Our target was eL31, a protein of the large ribosomal subunit from the archaeon Aeropyrum pernix. The site in question spanned a helix, several strands and the loops beside them.

Here is the target sequence: MPSEGTWVYVVNLRRVYWGRRTRRAIRAVRMVREFVRRHTKADEVVIDNELNNYIWSRSREKPPARVKIIVSIREEEPEEGGERIRKAVVRLAGRKLRPGRYKG

We started from this antibody Fv: VH: QVQLQQSGPRLVRPSQTLSLTCAISGDSVSSNSAAWSWIRQSPSRGLEWLGRTYYRSDWYNDYAVSVKSRITVNPDTSRNQFTLQLNSVTPEDTALYYCARHDYDSEGYYFDYWGQGTLVTVSS VL: QSALTQPASVSGSPGQSITISCTGTSSDVGGYNYVSWYQQHPDKAPKVLLYEVSNRPSGVSSRFSGSKSGNTASLTISGLQAEDQADYHCSSYTSDSTYVFGGGTKLTVL

Co-folded model of the target and the binder:
């Protein structure tokens, strides 16, 4: 199971262009969420407002074909018993950041 | 080296609009990795983040709920600066106002450069 | 009221360790790994000590460490020194894509 930490990924969003034009930005955000769940095994994924705004920035029909994201993973312990929950917070990564794990 | 230079002290009357400017050197206000914030400090409330402006293919803002109805933060790319406008001020807006940078390409996710602060007094 | 709760003051003697708490909610401290700590000496702007809960920027002493449990983050200063006398502020990212700060803690070195 992956530990806590910070990772940078590049997510290919071109598949959203295969569906309905009016829902492309919505599908792009969903695709990012699903990508993060798959790669980090997060139970909960929080999409930062800045990242959401980037995906919608041109129009709902023209999301970017690729997006670089930075993902912060935290495992939370429940107050009384129960399973640990992995939470991922996803932000837009700066253009200069290379994909990979970052010390944190 | 990045530097943030703020305007000098302000005295503002209640109900007026506060306007402050933060000039940037060593970086661009339109940096794709930076976000430019206003943060104020008072003895009674401590540090309080007010809002930010940032460029990610377009310009965006995020504002604190407490001031969202009264605040505007604008970039000025020609002068490489950003401004705070806070409408309808009251004495509770009296504080030391800082501008600060947060850069997603830097070592970490924190306010790494701060202006020197501008004392704002709201009084009749 | 500040959004995050810190003790108003703490004190310690040189060489001792002290801990400053920062309590928020599941919408900020509890929900994210974006807690930062800032040191502020009189008449100066804050300077970052820790980011993302426990990470130190280059140039920050290893005497400063951080942790988080549930909705409470902690800053620990070991080997207390006279120059550590300052105000200490925590901050956190929120679910609304904003930042909040604690009310600040004045550390006195005895």
């Amino acid at each position: 199971m992956p530990s806590e930490g910070t990772w940078v990924y590049v997510v290919n969003l071109r598949r959203v262009y295969w569906g309905r034009r009016t829902r492309r930005a919505i599908r792009a955000v969903r695709m990012v969420r699903e990508f993060v769940r798959r790669h980090t095994k997060a139970d909960e994924v929080v999409i930062d407002n800045e990242l959401n705004n980037y995906i919608w920035s041109r129009s709902r029909e023209k999301p970017p074909a690729r997006v670089k994201i930075i993902v912060s993973i935290r495992e939370e312990e429940p107050e009384e018993g129960g399973e640990r929950i992995r939470k991922a917070v996803v932000r837009l990564a700066g253009r200069k950041l290379r994909p990979g794990r970052y010390k944190g | 080296q990045v530097q943030l230079q703020q305007s000098g002290p302000r005295l503002v009357r209640p109900s007026q609009t506060l306007s402050l400017t933060c000039a940037i050197s060593g970086d661009s206000v339109s940096s794709n990795s930076a976000a430019w914030s206003w943060i104020r400090q008072s003895p009674s409330r401590g540090l309080e983040w007010l809002g930010r402006t940032y460029y990610r293919s377009d310009w965006y803002n995020d504002y604190a709920v407490s001031v969202k109805s009264r605040i505007t933060v604008n970039p000025d790319t020609s002068r490489n600066q950003f401004t705070l406008q806070l409408n309808s001020v009251t004495p509770e807006d009296t504080a030391l106002y800082y501008c600060a940078r947060h850069d997603y390409d830097s070592e970490g996710y924190y306010f790494d450069y701060w202006g020197q602060g501008t004392l704002v007094t709201v009084s009749s | 009221q500040s959004a995050l709760t810190q003790p108003a003051s703490v004190s310690g003697s040189p060489g001792q360790s002290i801990t400053i708490s920062c309590t928020g909610t599941s919408s900020d401290v509890g929900g994210y790994n974006y807690v930062s700590w800032y040191q502020q000496h009189p008449d100066k702007a804050p300077k970052v000590l820790l980011y993302e809960v426990s990470n130190r920027p280059s140039g920050v002493s290893s005497r400063f460490s951080g942790s988080k449990s549930g909705n409470t983050a902690s800053l620990t200063i070991s080997g207390l020194q006279a120059e550590d006398q300052a105000d200490y502020h925590c901050s956190s990212y929120t679910s609304d894509s904003t930042y909040v700060f604690g009310g600040g803690t004045k550390l006195t070195v005895l």

I will mark heavy-chain residues with H: and light-chain residues with L:, leaving target residues unprefixed. Numbering is sequential along each chain. Every structure and binding effect here is a computed estimate that experiments would have to confirm. Each design was built on, and compared with, the best so far, which I call the baseline.

## Design 1

H:Ser57Asp/L:Tyr32Trp appeared to have no effect on predicted binding. The starting antibody had no dependable placement on the target, and an acid in CDR-H2 with a larger ring in CDR-L1 did not supply one. Neither was kept.

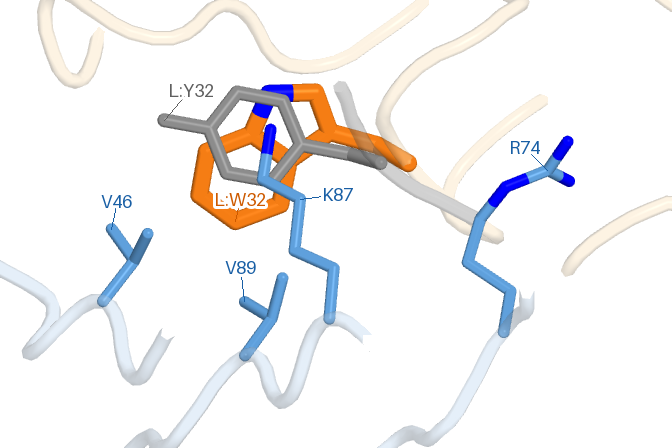
L:Tyr32Trp, with the old side chain gray, the new one orange, and target Val46, Arg74, Lys87 and Val89 blue. The close-ups each come from a single predicted structure, whose polar contacts are dashed; the text goes by what most predictions agree on, which may be fewer bonds.

## Design 2

With L:Tyr32Trp/L:Ser95Trp, recognition was predicted to stay just as poor. Tryptophans in CDR-L1 and CDR-L3 offered more surface to bury, but the complex remained undefined and the baseline stood.

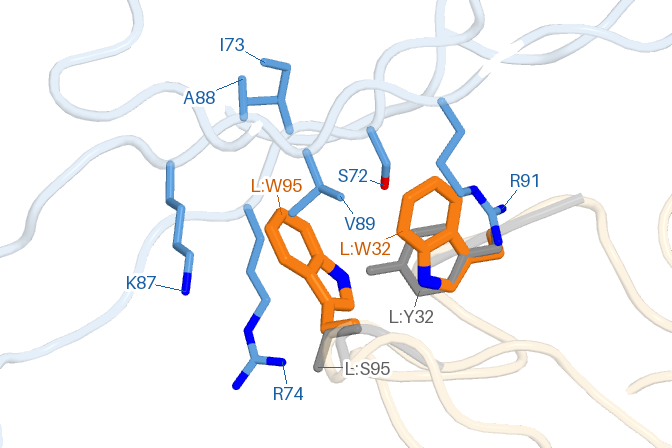
L:Tyr32Trp/L:Ser95Trp near target Ser72, Arg74, Val89 and Arg91, with the old binder laid onto the new pose.

## Design 3

For L:Asp96Ser, the predicted affinity class was unaltered. Removing a negative charge from CDR-L3 did not by itself settle the antibody, and the change was set aside.

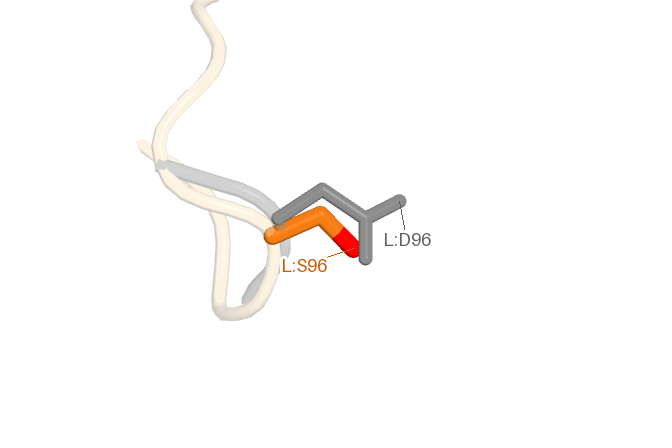
L:Asp96Ser, with the old binder superimposed on the new pose and no target residue near enough to draw.

## Design 4

The computed effect of H:Gly108Ser/L:Tyr32Trp on binding was neutral. Replacing glycine can restrict a loop, here CDR-H3, but no reliable arrangement emerged and the baseline held.

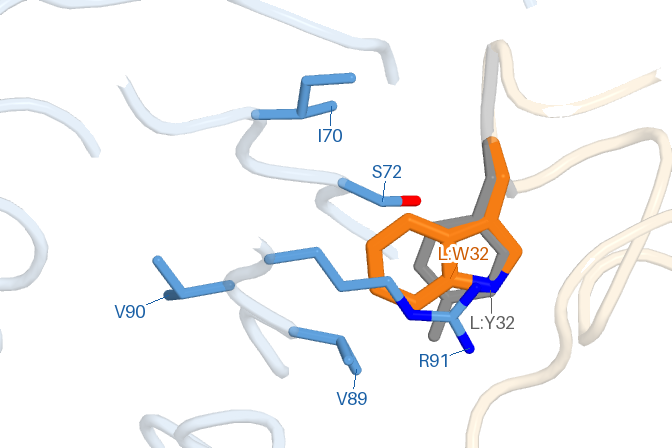
L:Tyr32Trp near target Ile70, Ser72, Val89 and Arg91, with the old binder overlaid on the new pose.

## Design 5

H:Asn32Asp/H:Ser33Tyr/L:Tyr32Trp appeared to leave modelled binding equally poor. With an acid and a ring added to CDR-H1, the placement was still too uncertain to interpret, and nothing was retained.

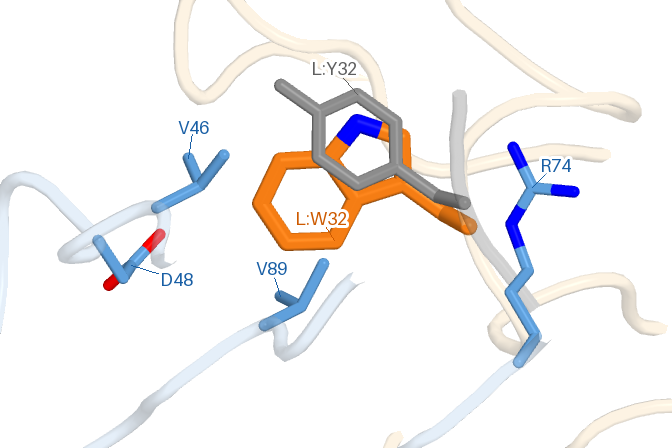
L:Tyr32Trp beside target Val46, Asp48, Arg74 and Val89.

## Design 6

With L:Gly31Asp/L:Tyr32Trp/L:Tyr34Phe/L:Asp96Ser, recognition was expected to continue unaltered. CDR-L1 gained an acid and a larger ring and lost a hydroxyl, while CDR-L3 lost a charge. Although still without a trustworthy placement, this design became the baseline.

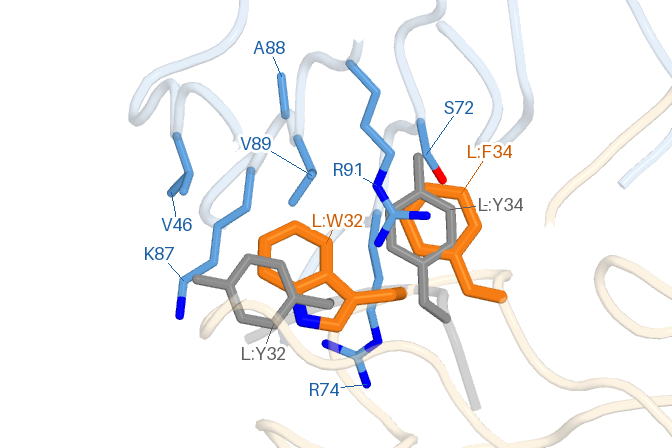
L:Tyr32Trp/L:Tyr34Phe among target Ser72, Arg74, Lys87, Val89 and Arg91.

## Design 7

For H:Asn32Asp, predicted affinity stayed in the same poor class. This CDR-H1 acid alone could not define a complex, so design 6 remained the baseline.

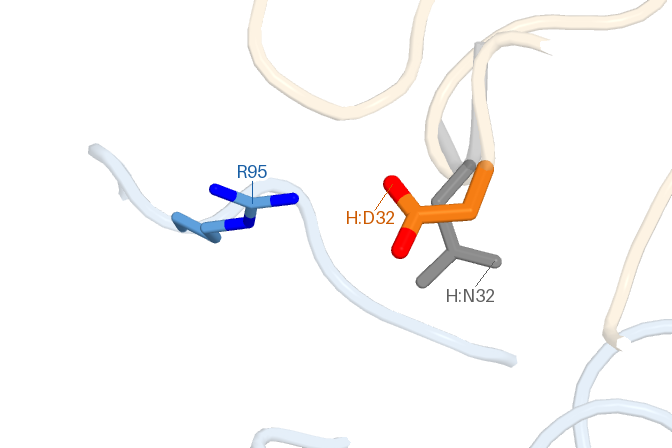
H:Asn32Asp near target Arg95, with the old binder superimposed on the new pose.

## Design 8

The predicted effect of H:Asn32Asp/H:Glu107Phe/L:Ser36Thr on binding was favorable, and all three changes entered the baseline. We now had a complex we could read. In CDR-H3, H:Phe107 lay against Thr6, Ile70 and Tyr102, a largely nonpolar patch that plausibly suited a ring better than a charged glutamate. H:Asp32 only grazed Arg95, and L:Thr36 in CDR-L1 made no lasting contact. That pointed toward the phenylalanine, although it was never tested alone.

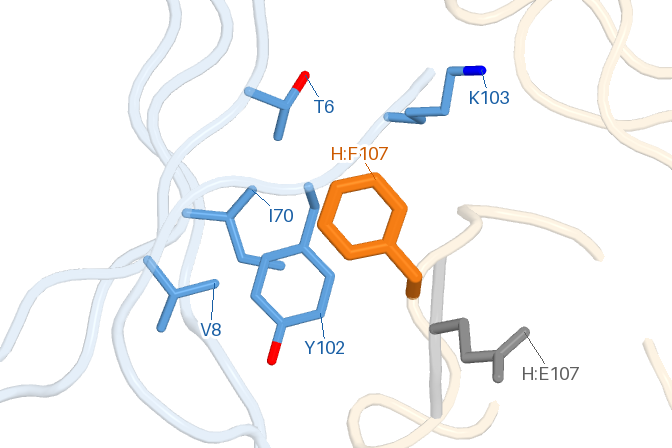
H:Glu107Phe beside target Thr6, Val8, Ile70, Tyr102 and Lys103.

## Design 9

H:Asp62Asn/L:Phe34Tyr appeared to have little effect on predicted binding. The heavy framework change removed a negative charge close to Glu50. However, where L:Phe34 had rested against Ser72, Val89 and Arg91, tyrosine kept only Val89. Elsewhere, CDR-H1 gained contacts with Arg95, while H:Tyr54 and H:Tyr60 lost hydrogen bonds to Asn53. Gains and losses may have cancelled, and the baseline stood.

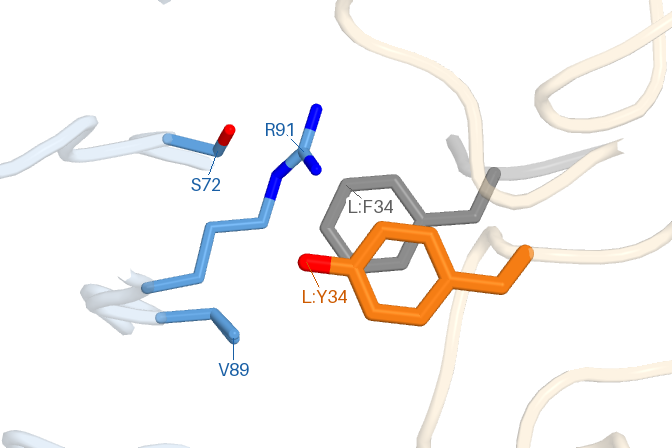
L:Phe34Tyr with target Ser72, Val89 and Arg91.

## Design 10

With L:Asn33Asp/L:Glu52Tyr/L:Ser95Tyr/L:Ser96Asp, recognition was predicted to remain about the same. L:Asp33 turned a passing contact with Arg74 into a salt bridge. In CDR-L3, two marginal contacts firmed up, as L:Tyr95 leaned on Val46 and the backbone of L:Asp96 hydrogen-bonded to Asn49. But CDR-L2 surrendered the salt bridge from L:Glu52 to Arg91, its new tyrosine meeting Thr6 and Lys103 instead. It looked like an even trade and was not kept.

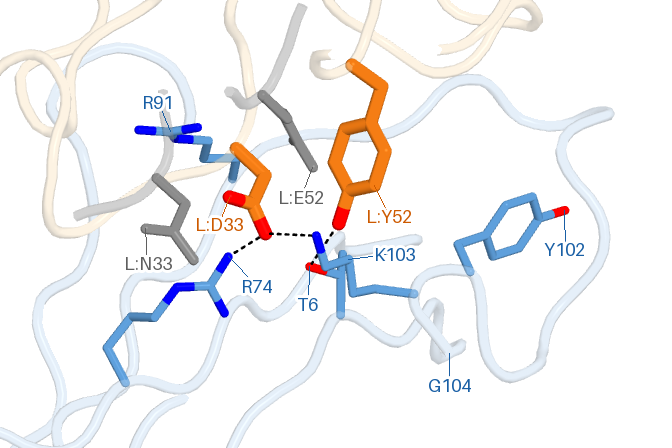
L:Glu52Tyr/L:Asn33Asp with target Thr6, Arg74, Arg91 and Lys103.

## Design 11

For H:Tyr109Trp/L:Phe34Tyr, the computed affinity class was essentially unaltered. In CDR-H3, tryptophan stayed against Arg91 but replaced tyrosine's hydrogen bond to Glu50 with simple packing. L:Tyr34 hydrogen-bonded to Ser72 and let go of Val89. Elsewhere, H:Phe107 reached Val8, while L:Glu52 lost its salt bridge to Arg91. Design 8 remained the baseline.

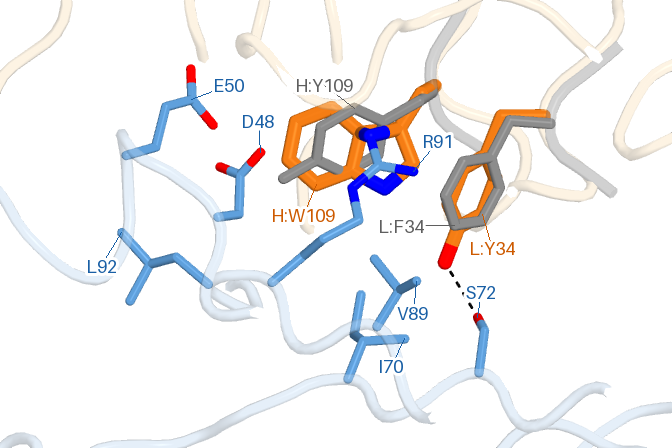
H:Tyr109Trp/L:Phe34Tyr with target Glu50, Ser72, Val89 and Arg91.

## Design 12

The modelled effect of H:Tyr109Trp/L:Asn33Asp/L:Phe34Tyr on binding was detrimental, and the design was dropped. The old rings had engaged Glu50, Ser72, Val89 and Arg91; now the antibody could not be reliably placed, leaving no contacts to explain why. Only L:Asn33Asp separated this from design 11, yet design 10 had tolerated that acid, so its effect seemed to depend on its company.

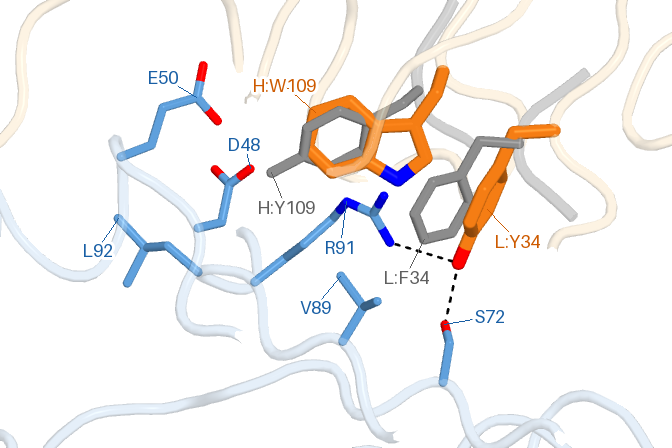
L:Phe34Tyr/H:Tyr109Trp near target Asp48, Glu50, Ser72, Val89 and Arg91.

## Design 13

H:Asp58Lys/H:Tyr109Trp/L:Asn33Asp/L:Ser95Tyr appeared to improve predicted binding, and became the baseline. Where L:Asn33 had brushed Arg74, aspartate formed a salt bridge with Lys103, and a close approach of positive charges between L:Lys68 and Arg74 disappeared. H:Trp109 kept the contact with Arg91 but lost the hydrogen bond to Glu50. In CDR-H2, H:Lys58 skimmed Ser57 just as aspartate had, and L:Tyr95 scarcely reached Asp48. Better charge pairing was a plausible reason, but no single change could take the credit.

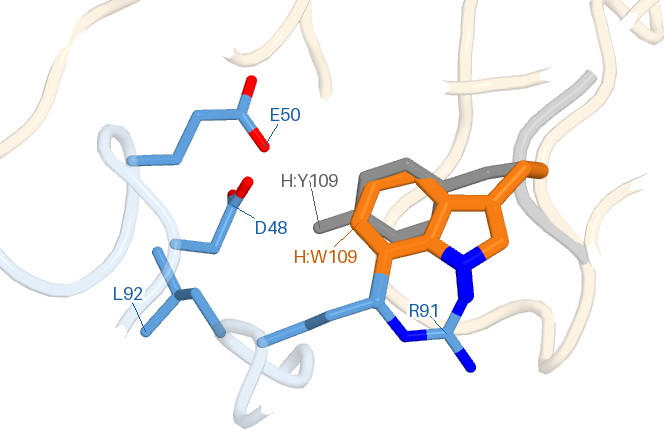
H:Tyr109Trp with target Asp48, Glu50, Arg91 and Leu92.

## Design 14

With L:Phe34Tyr/L:Glu52Tyr, recognition was predicted to deteriorate sharply, so the baseline held. Both original residues had engaged Arg91, L:Phe34 through packing and L:Glu52 through a salt bridge, and the glutamate's backbone had also bonded to Lys103. Afterward, no credible complex remained. Disturbing two partners of one arginine may have been too much.

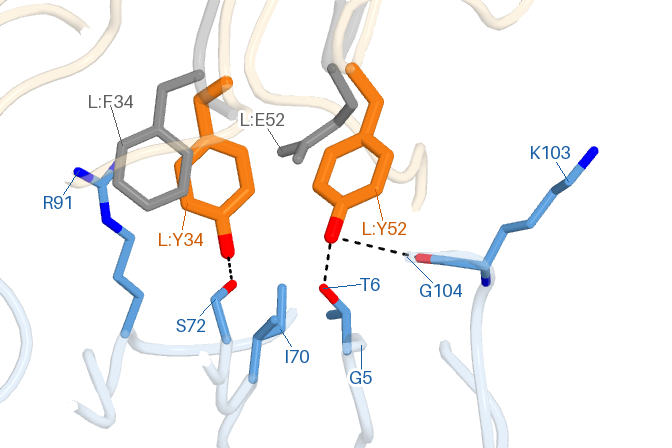
L:Glu52Tyr/L:Phe34Tyr near target Thr6, Ser72, Arg91 and Lys103.

## Design 15

For H:Trp109Tyr/L:Phe34Tyr, predicted affinity was severely compromised, and neither change was kept. Two rings that had lain against Arg91 reverted to tyrosine, and the placement became uncertain. Design 9 had tolerated both tyrosines, so those contacts alone did not explain it. I would note that designs 12, 14 and 15 all paired L:Tyr34 with L:Asp33, suggesting that these neighbors were poorly compatible.

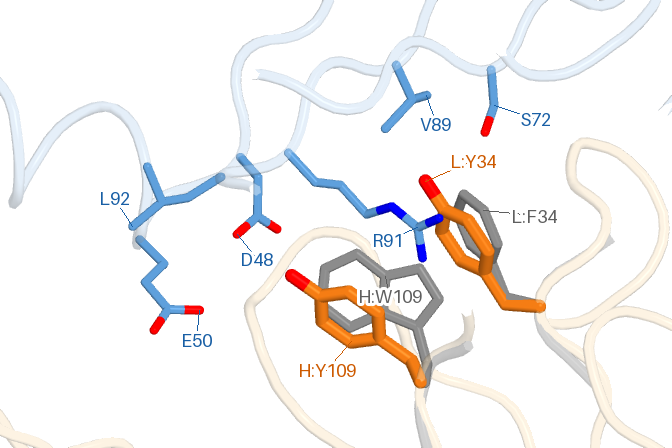
L:Phe34Tyr/H:Trp109Tyr near target Glu50, Ser72, Val89 and Arg91.

## What the predictions favored

The best overall was design 13, which carried forward the changes of designs 6 and 8. Its predicted binding was far better than at the start, although the modelled interface was still weak.

Here is its sequence: VH: QVQLQQSGPRLVRPSQTLSLTCAISGDSVSSDSAAWSWIRQSPSRGLEWLGRTYYRSKWYNDYAVSVKSRITVNPDTSRNQFTLQLNSVTPEDTALYYCARHDYDSFGWYFDYWGQGTLVTVSS VL: QSALTQPASVSGSPGQSITISCTGTSSDVGDWDFVTWYQQHPDKAPKVLLYEVSNRPSGVSSRFSGSKSGNTASLTISGLQAEDQADYHCSSYTYSSTYVFGGGTKLTVL

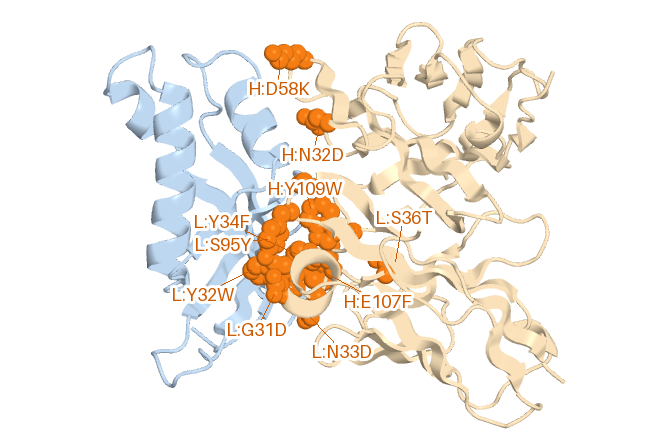
The whole final complex, with the target pale blue, the binder pale orange, and side chains that differ from the start as orange spheres.

So what did this target want? The predictions favored aromatic rings across its strands: H:Phe107 against Thr6 and Tyr102, L:Trp32 over Ser72, Arg74 and Lys87 through Val89, and L:Phe34 against Val89 and Arg91. H:Trp109 also covered Arg91, where tyrosine had served in some settings.

Around those rings, they favored acids facing basic residues: H:Asp32 with Arg95, L:Asp31 with Arg74, L:Asp33 with Lys103, and L:Glu52 with Arg91. The helix and loops took polar partners, with H:Arg52 and H:Tyr104 at Glu50, H:Tyr60 at Asn53, L:Tyr93 and L:Ser97 at Asp48, and H:Asp105 along the backbone of Arg95 and Lys96.

They argued against L:Tyr34 beside L:Asp33 and, more tentatively, against giving up L:Glu52 or returning H:Phe107 to an acid. Since the predicted gains came from grouped changes, I would treat these as preferences of the combination rather than rules for single positions.